Designing a minibinder against 2-dehydropantoate 2-reductase

The target is 2-dehydropantoate 2-reductase from Pseudomonadota.

Target sequence: MAQALRDGGLEVEATPDIRQAIWFKLWGNMTTNPVSALTGATADRIFDDPLVNAFCLRAMAEASAIGARIDCPIAQSGEERQAVGRKLGAFKTSMLQDVEAGRPIELDALVTAVHEIGAKLGLPTPNIDALLGLTRLMAGTRGLLPAATGR

Starting binder sequence: SVEELYKRVKEAVKTNNKSAYLQIQYEYLHAIYDYPQGLLSEEEKATFAKVDEVMAIGFKQFMQ

Predicted structure:
């Protein structure tokens, strides 16, 4: 396998670890996007509310624990990630922008997948479950869920 | 199947179809679970490596 690719080995060796990259992006976005969609708040206000911030940190810890079990470890703490996000100020997430525009929001690859993978692993995800349930219900009542027939 | 996933992600990248890519990413996230557990055949592992490569192309195209 690797031997057959050595003549083009730079391309194979230079292939990014896409699995870890996807999980890292998901871990960083999976709280702020749906929380902002639920509340209308910009990112800075989410990080500054002590109860909401604590909830986000707990959900991020749940996602990090899942990542460690699927070879997608996250070396950064949730607090460190939020500190980076605070530097962006009054930033509106893409999910909040979709809500404001009346566009469907995409939960499957962001929050739903984490909930389902956690369940497969037998890991507790009470904060992610609450986040998914609240966001999905809000999207359903506002007509923002993607069409089941491939929309 | 891993082979079907590969065909679909190549098509999504080729046609610049973000919506299809996001659906494939959802399926791919579940497959990440299967891969670390060592449950894939050697043929499936080889195909999955090709999926990884195209997912990375799509990630740069759609998600960055």
């Amino acid at each position: 396998m690797a031997q057959a690719l050595r003549d083009g080995g730079l391309e194979v060796e230079a292939t990014p670890d896409i699995r870890q990259a996807i999980w890292f992006k998901l871990w960083g976005n999976m709280t702020t996007n749906p929380v902002s969609a639920l509340t209308g708040a910009t990112a800075d206000r989410i990080f500054d509310d002590p109860l909401v911030n604590a909830f986000c940190l707990r959900a991020m810890a749940e996602a990090s624990a899942i990542g460690a079990r699927i070879d997608c470890p996250i070396a950064q703490s949730g607090e460190e990630r939020q500190a980076v996000g605070r530097k962006l100020g009054a930033f509106k997430t893409s999910m909040l922008q979709d809500v404001e525009a009346g566009r469907p929001i995409e939960l499957d690859a962001l929050v739903t997948a984490v909930h389902e993978i956690g369940a497969k692993l037998g890991l507790p995800t009470p904060n992610i479950d609450a986040l998914l349930g609240l966001t999905r219900l809000m999207a359903g009542t506002r007509g923002l869920l993607p069409a089941a027939t491939g929309r | 199947s891993v082979e079907e996933l590969y065909k679909r992600v190549k098509e999504a990248v080729k046609t610049n179809n973000k919506s299809a890519y996001l659906q494939i990413q959802y399926e791919y996230l579940h497959a990440i679970y299967d891969y670390p557990q060592g449950l894939l055949s050697e043929e499936e592992k080889a195909t999955f490596a090709k999926v990884d490569e195209v997912m990375a192309i799509g990630f740069k195209q759609f998600m960055q």

All structures and binding outcomes described here come from computation, and none has been measured.

1. The first mutant is Q23R+Y33F, both in the binder's second helix. Gln23 has no lasting target contact, while Tyr33 rests against the target's Ile70, Lys120 and Leu121. The mutant is expected to be a stronger binder than the start, and both substitutions are carried forward. Phe33 stays against Lys120 and Leu121, and Arg23 finds no steady partner here. Binder Leu22 now meets target Ala109, and binder Tyr28 hydrogen-bonds to target Arg19. Dropping the hydroxyl may suit a largely nonpolar patch, but this mutant cannot separate the two substitutions.

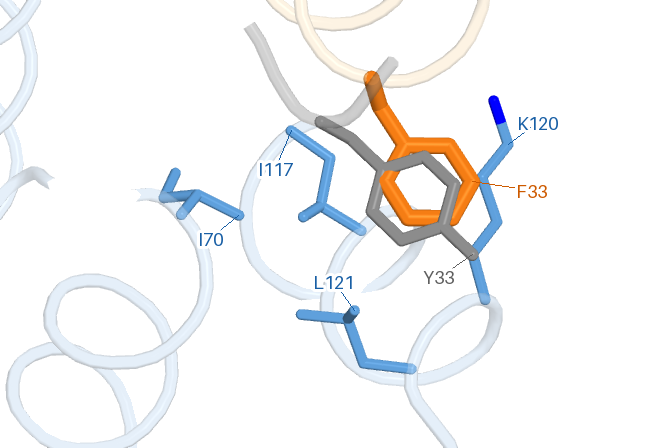
Y33F beside target Ile70, Ile117, Lys120 and Leu121, with the old side chain in gray, the new one in orange and target residues in blue. Throughout, dashed lines are the polar contacts of just the one model drawn; only those that persist from model to model count as bonds in the text.

2. M55L alters the binder's third helix, where Met55 only grazes the target's Ile18 and Ile22. Computed binding goes down sharply against the best design so far, and methionine stays. Leu55 actually sits more fully against both isoleucines, so added contact is no guarantee of improvement. Perhaps the branched leucine fits this space less comfortably than the flexible methionine.

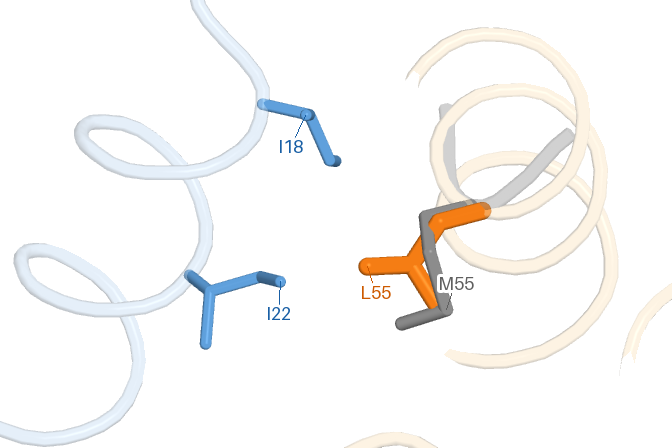
M55L with target Ile18 and Ile22.

3. F48L, also in the third helix, replaces a ring that lightly brushes target Arg19. The modelled interface improves, and Leu48 joins the best design so far. The leucine packs against Arg19, as does binder Tyr35, although binder Tyr28 loses its hydrogen bond there. Binder Leu29 trades target Ile22 for Ala109 and Ala113. A smaller side chain may let the helices settle better around the arginine.

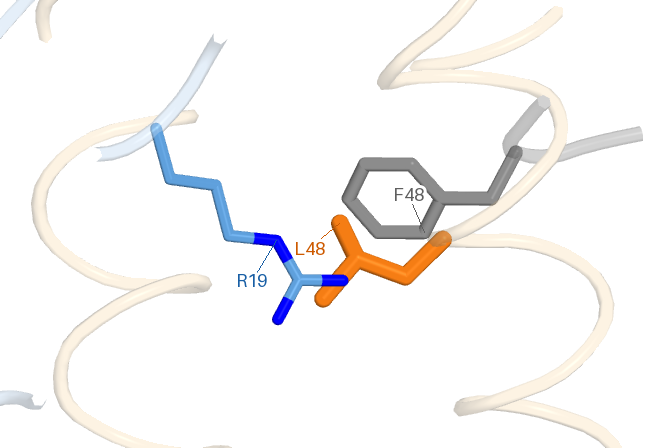
F48L with target Arg19.

4. K10Q removes a positive charge from the binder's first helix, where Lys10 makes no persistent contact with the target. The result is a large predicted loss, so the substitution is dropped. Gln10 does not engage the target either, but among several shifts elsewhere, binder Arg23 loses the salt bridge it has by now formed with target Asp108, and binder Leu29 leaves target Ala109. The effect seems indirect, possibly acting through the binder's fold or overall charge.

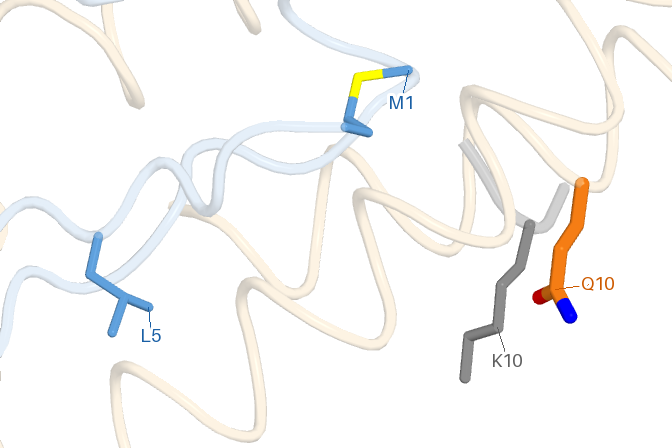
K10Q, shown with target Met1 and Leu5.

5. L22W enlarges a second-helix residue that lies against target Glu106. Computed binding is essentially unchanged, and leucine is retained. Trp22 reaches the target's Ala109 and Leu110 as well as Glu106, but binder Arg23 parts from target Asp108 and binder Gln25 from target Ile22. The wider local packing may simply be offset by these losses.

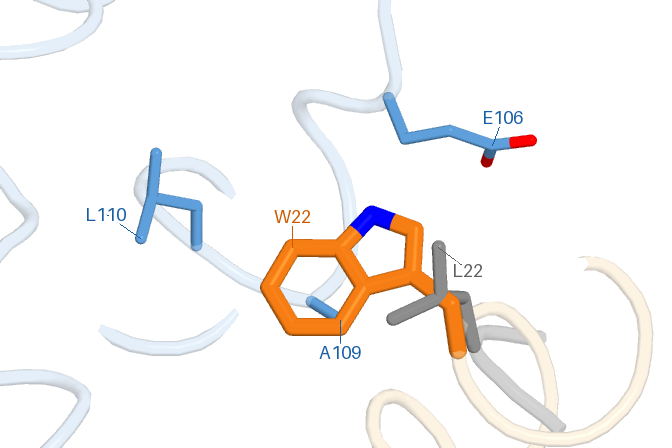
L22W with target Glu106, Ala109 and Leu110.

6. E53F puts an aromatic ring in the third helix, in place of a glutamate with no regular target partner. The mutant performs about the same in silico and is not kept. Phe53 finds no partner either, which suggests that a hydrophobic side chain has little to offer at this position.

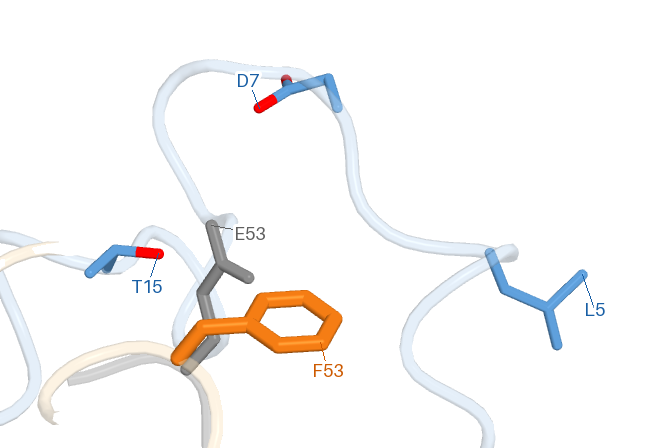
E53F, shown with target Leu5, Asp7 and Thr15.

7. K10Y returns to binder Lys10, which has no steady hold on the target. This mutant is expected to be a much weaker binder, and lysine remains. Tyr10 adds no contact, while the binder's Arg23, Leu29 and Pro36 lose their packing against the target's Asp108, Ala109 and Ile70, respectively. Since an amide and an aromatic ring both fare badly, something particular to lysine, perhaps its charge, appears to matter.

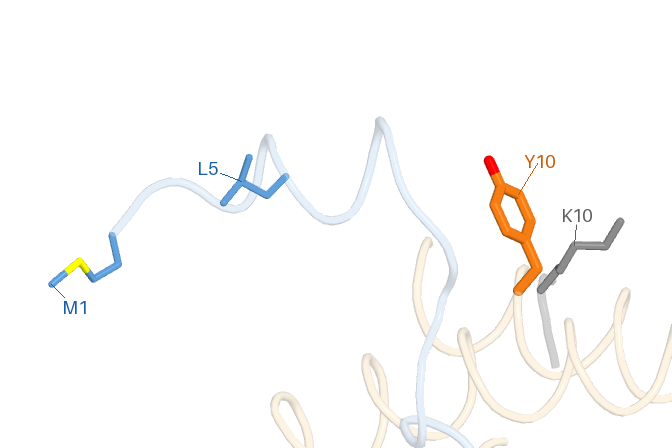
K10Y, shown with target Met1 and Leu5.

8. D52P+E53Q changes neighbouring residues in the third helix. Asp52 touches the target's Ile18 and Arg19 and forms a salt bridge with the latter, whereas Glu53 has no stable contact. The modelled interface deteriorates badly, and neither substitution is kept. Pro52 still touches Arg19 but cannot pair with its charge, and Gln53 only skims Ile18. The bridge from binder Arg23 to target Asp108 also goes. Proline is the likelier cause, since it removes an ion pair and tends to disrupt helices, but it is not tested alone.

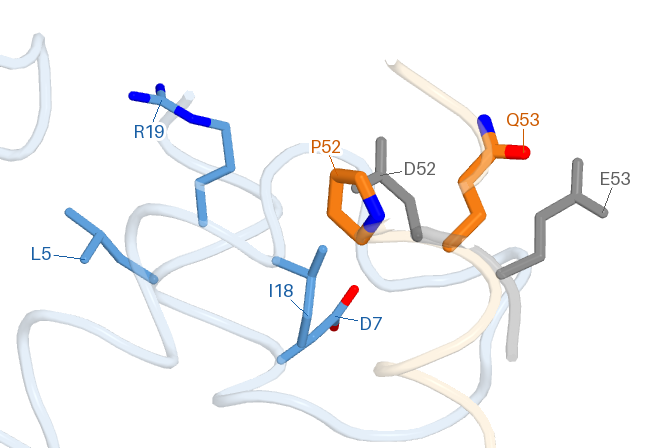
D52P+E53Q with target Leu5, Asp7, Ile18 and Arg19.

9. E53L swaps the same unengaged binder glutamate for an aliphatic side chain. There is no appreciable predicted gain or loss, and Glu53 stays. Leu53 makes no lasting contact, and binder Tyr35 slips off target Arg19. Together with E53F, this suggests that the charge at position 53 is dispensable.

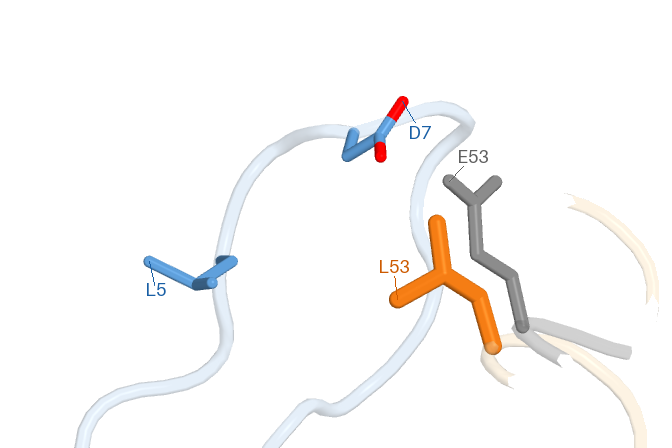
E53L, shown with target Leu5 and Asp7.

10. R23N shortens and neutralizes binder Arg23, which in the best design so far lies against target Asp108 and forms a salt bridge with it. Computed binding goes down, so arginine is retained. Asn23 has no steady target contact, and binder Leu29 loses target Ala109. Asparagine probably lacks both the reach and the charge to engage the aspartate.

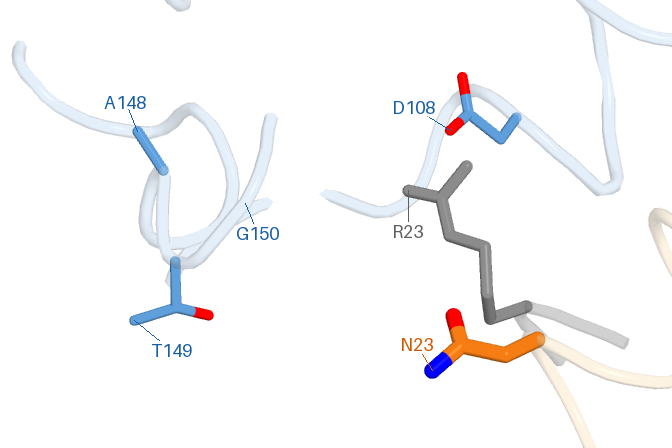
R23N with target Asp108, Ala148, Thr149 and Gly150.

11. R23Q restores the starting residue in place of the arginine paired with target Asp108. The mutant underperforms in silico and is set aside. Gln23 makes only glancing contact with Asp108, and no other contacts change. This reversal isolates one half of the first mutant: in the present background arginine contributes in its own right, most plausibly through a positive charge that neither amide supplies.

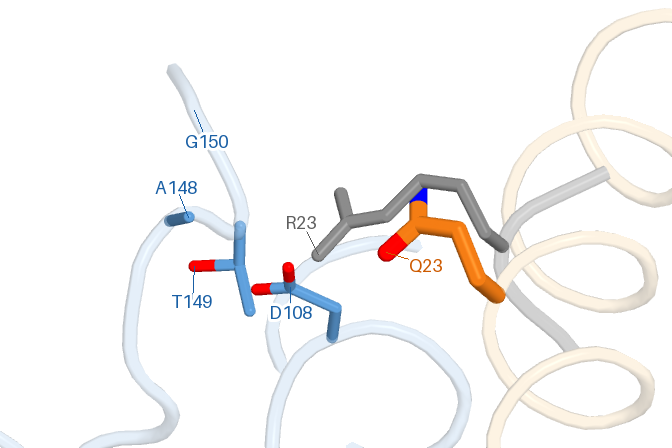
R23Q with target Asp108, Ala148, Thr149 and Gly150.

12. I32H+E53Q replaces second-helix Ile32, which leans on target Arg19, and third-helix Glu53, which has no steady partner. A large predicted loss follows, and both are discarded. His32 still meets Arg19 and Gln53 remains unengaged. Binder Asp34 gains a salt bridge to target Lys120, but binder Leu29 shifts from the target's Trp23 and Leu26 to Ile22. The more polar histidine may unsettle nearby hydrophobic packing. However, E53Q is present in two heavy losses and never appears alone, so it cannot be cleared.

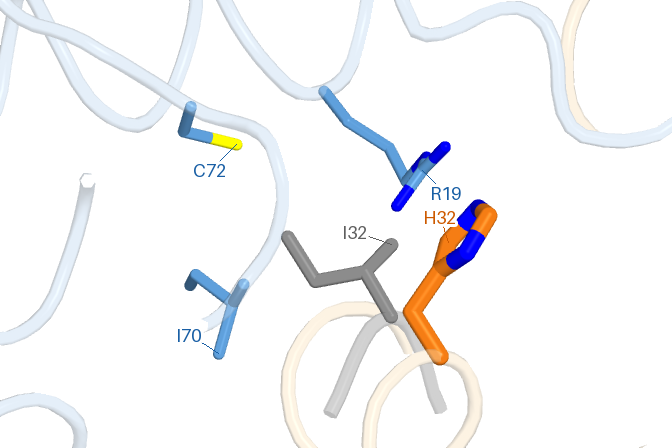
I32H with target Arg19, Ile70 and Cys72.

13. H30R changes a second-helix histidine that lies against target Glu116 and hydrogen-bonds to both Glu116 and Lys120. Computed binding goes down steeply, and His30 stays. Arg30 makes neither hydrogen bond and brings its positive charge close to Lys120, while binder Arg23 loses its bridge to target Asp108. Arginine might seem a natural partner for a glutamate, but this site carries both charges. Histidine, able to donate and accept hydrogen bonds, probably suits it better.

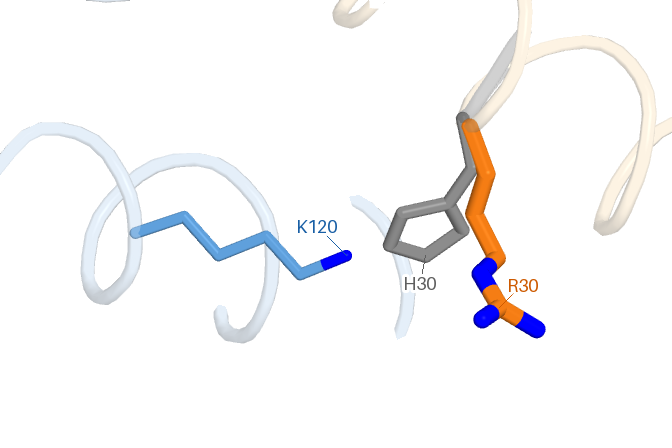
H30R with target Lys120, the old binder overlaid on the new pose.

14. Y28W enlarges a second-helix ring that rests on the target's Arg19 and Ile22. The mutant underperforms by a wide margin in silico and is not kept. Trp28 holds those contacts and adds target Ile18, yet the binder's Leu29, Tyr35 and Pro36 come away from the target's Ala109, Arg19 and Ile70, respectively. The bulkier ring may prop the helix out of position.

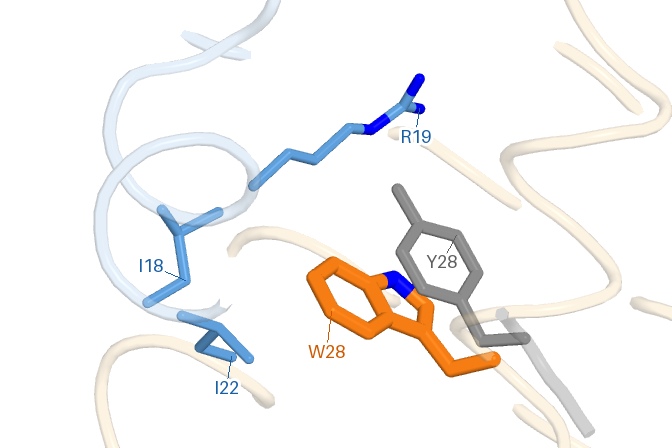
Y28W with target Ile18, Arg19 and Ile22.

15. P36E replaces a proline late in the second helix that touches Ile70, in a target loop. This brings a predicted gain, and Glu36 is carried forward. It keeps the Ile70 contact but sits near the like charge of target Asp71. Binder Leu29 also loses target Leu26 and Ala109, and binder Phe33 loses Ile70. These contacts do not explain the gain; one possibility is that removing proline gives a more regular helix.

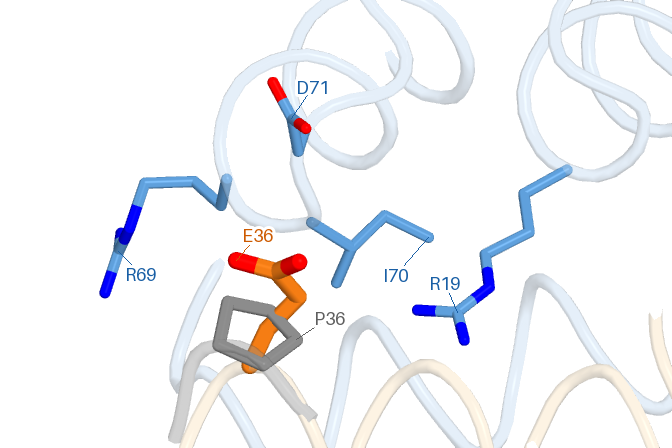
P36E with target Arg19, Arg69, Ile70 and Asp71.

16. Y26H+Y28F alters two second-helix tyrosines. Tyr26 spreads over the target's Asp108, Ala109, Thr112, Ala113 and Glu116, hydrogen-bonding to Glu116, while Tyr28 touches target Ile22. Computed binding holds about level, and the tyrosines are retained. His26 covers less surface but keeps the Glu116 hydrogen bond and adds one to the Asp108 backbone. Phe28 contacts target Arg19 and Ile22. Both replacements seem to preserve the essential roles, though opposing effects could be cancelling.

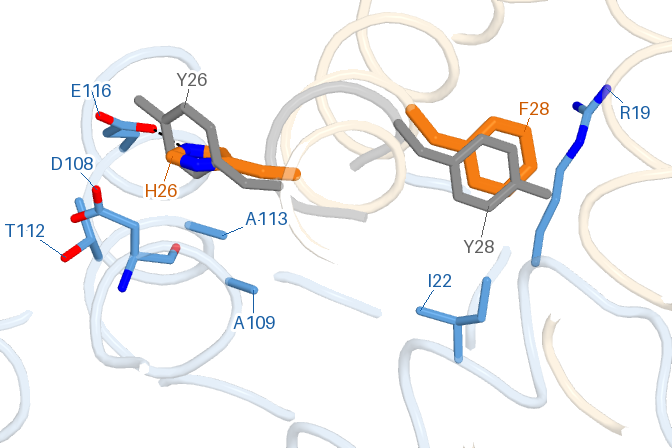
Y26H+Y28F with target Arg19, Ile22, Asp108, Ala109, Thr112, Ala113 and Glu116.

17. Q37D places an acid in the second helix, where Gln37 just brushes the target's Arg69 and Leu121. The mutant is expected to bind about as well as the best design so far and is not adopted. Asp37 has no lasting target contact, suggesting that the glutamine's peripheral contacts count for little.

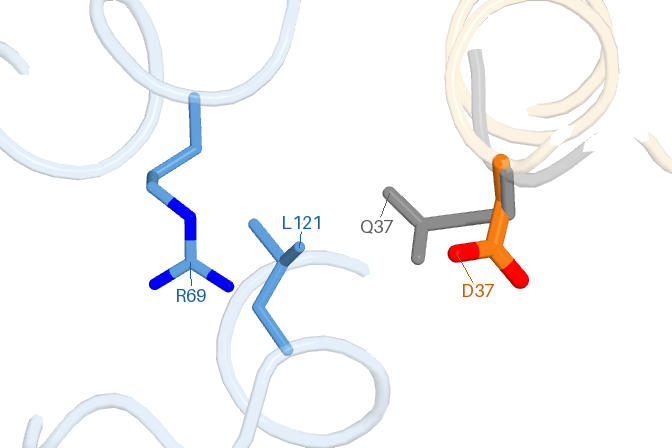
Q37D with target Arg69 and Leu121.

The best design overall is mutant 15, which carries Q23R+Y33F+F48L+P36E. It is expected to be a much stronger binder than the start, and its interface is predicted with confidence.

Final binder sequence: SVEELYKRVKEAVKTNNKSAYLRIQYEYLHAIFDYEQGLLSEEEKATLAKVDEVMAIGFKQFMQ

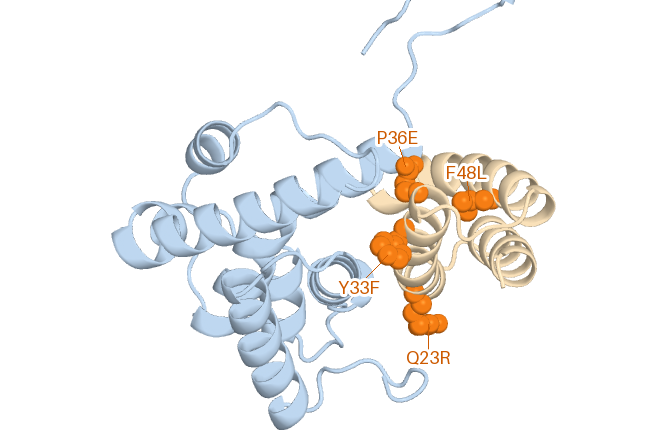
The whole final complex, with the target in pale blue, the binder in pale orange and the side chains that differ from the start as orange spheres.

The predictions favor a binder whose second helix lays nonpolar and aromatic side chains across the target's helices. Binder Tyr28 meets target Ile22, Leu29 meets target Trp23 and Ala113, Ile32 meets target Arg19 and Ile70, and Phe33 meets target Ile117, Lys120 and Leu121. Hydrogen-bonding rings at binder positions 26 and 30 engage target Glu116, with His30 also bonding to target Lys120. Arginine is preferred over the amides at binder position 23, although its bridge to target Asp108 comes and goes and is not a steady contact in the final model. Glutamate is preferred over proline at binder position 36.

On the third helix, the favored design surrounds target Arg19 with leucine at position 48 and a salt-bridging aspartate at 52. Binder Ala56, Phe59 and Met63 cover the target helix from Ile18 to Lys25, though no substitution tests them. The binder's Met55 and Lys10 are best kept despite making little or no contact, while its positions 22, 37 and 53 tolerate the single substitutions tried without a predicted gain.

The predictions disfavor tryptophan at binder position 28, leucine at 55 and arginine at 30. Proline at 52 and histidine at 32 are also suspect, though each appears only alongside E53Q. Extra contact at one residue is a poor guide on this target, so each substitution is best judged by its effect on the whole modelled interface.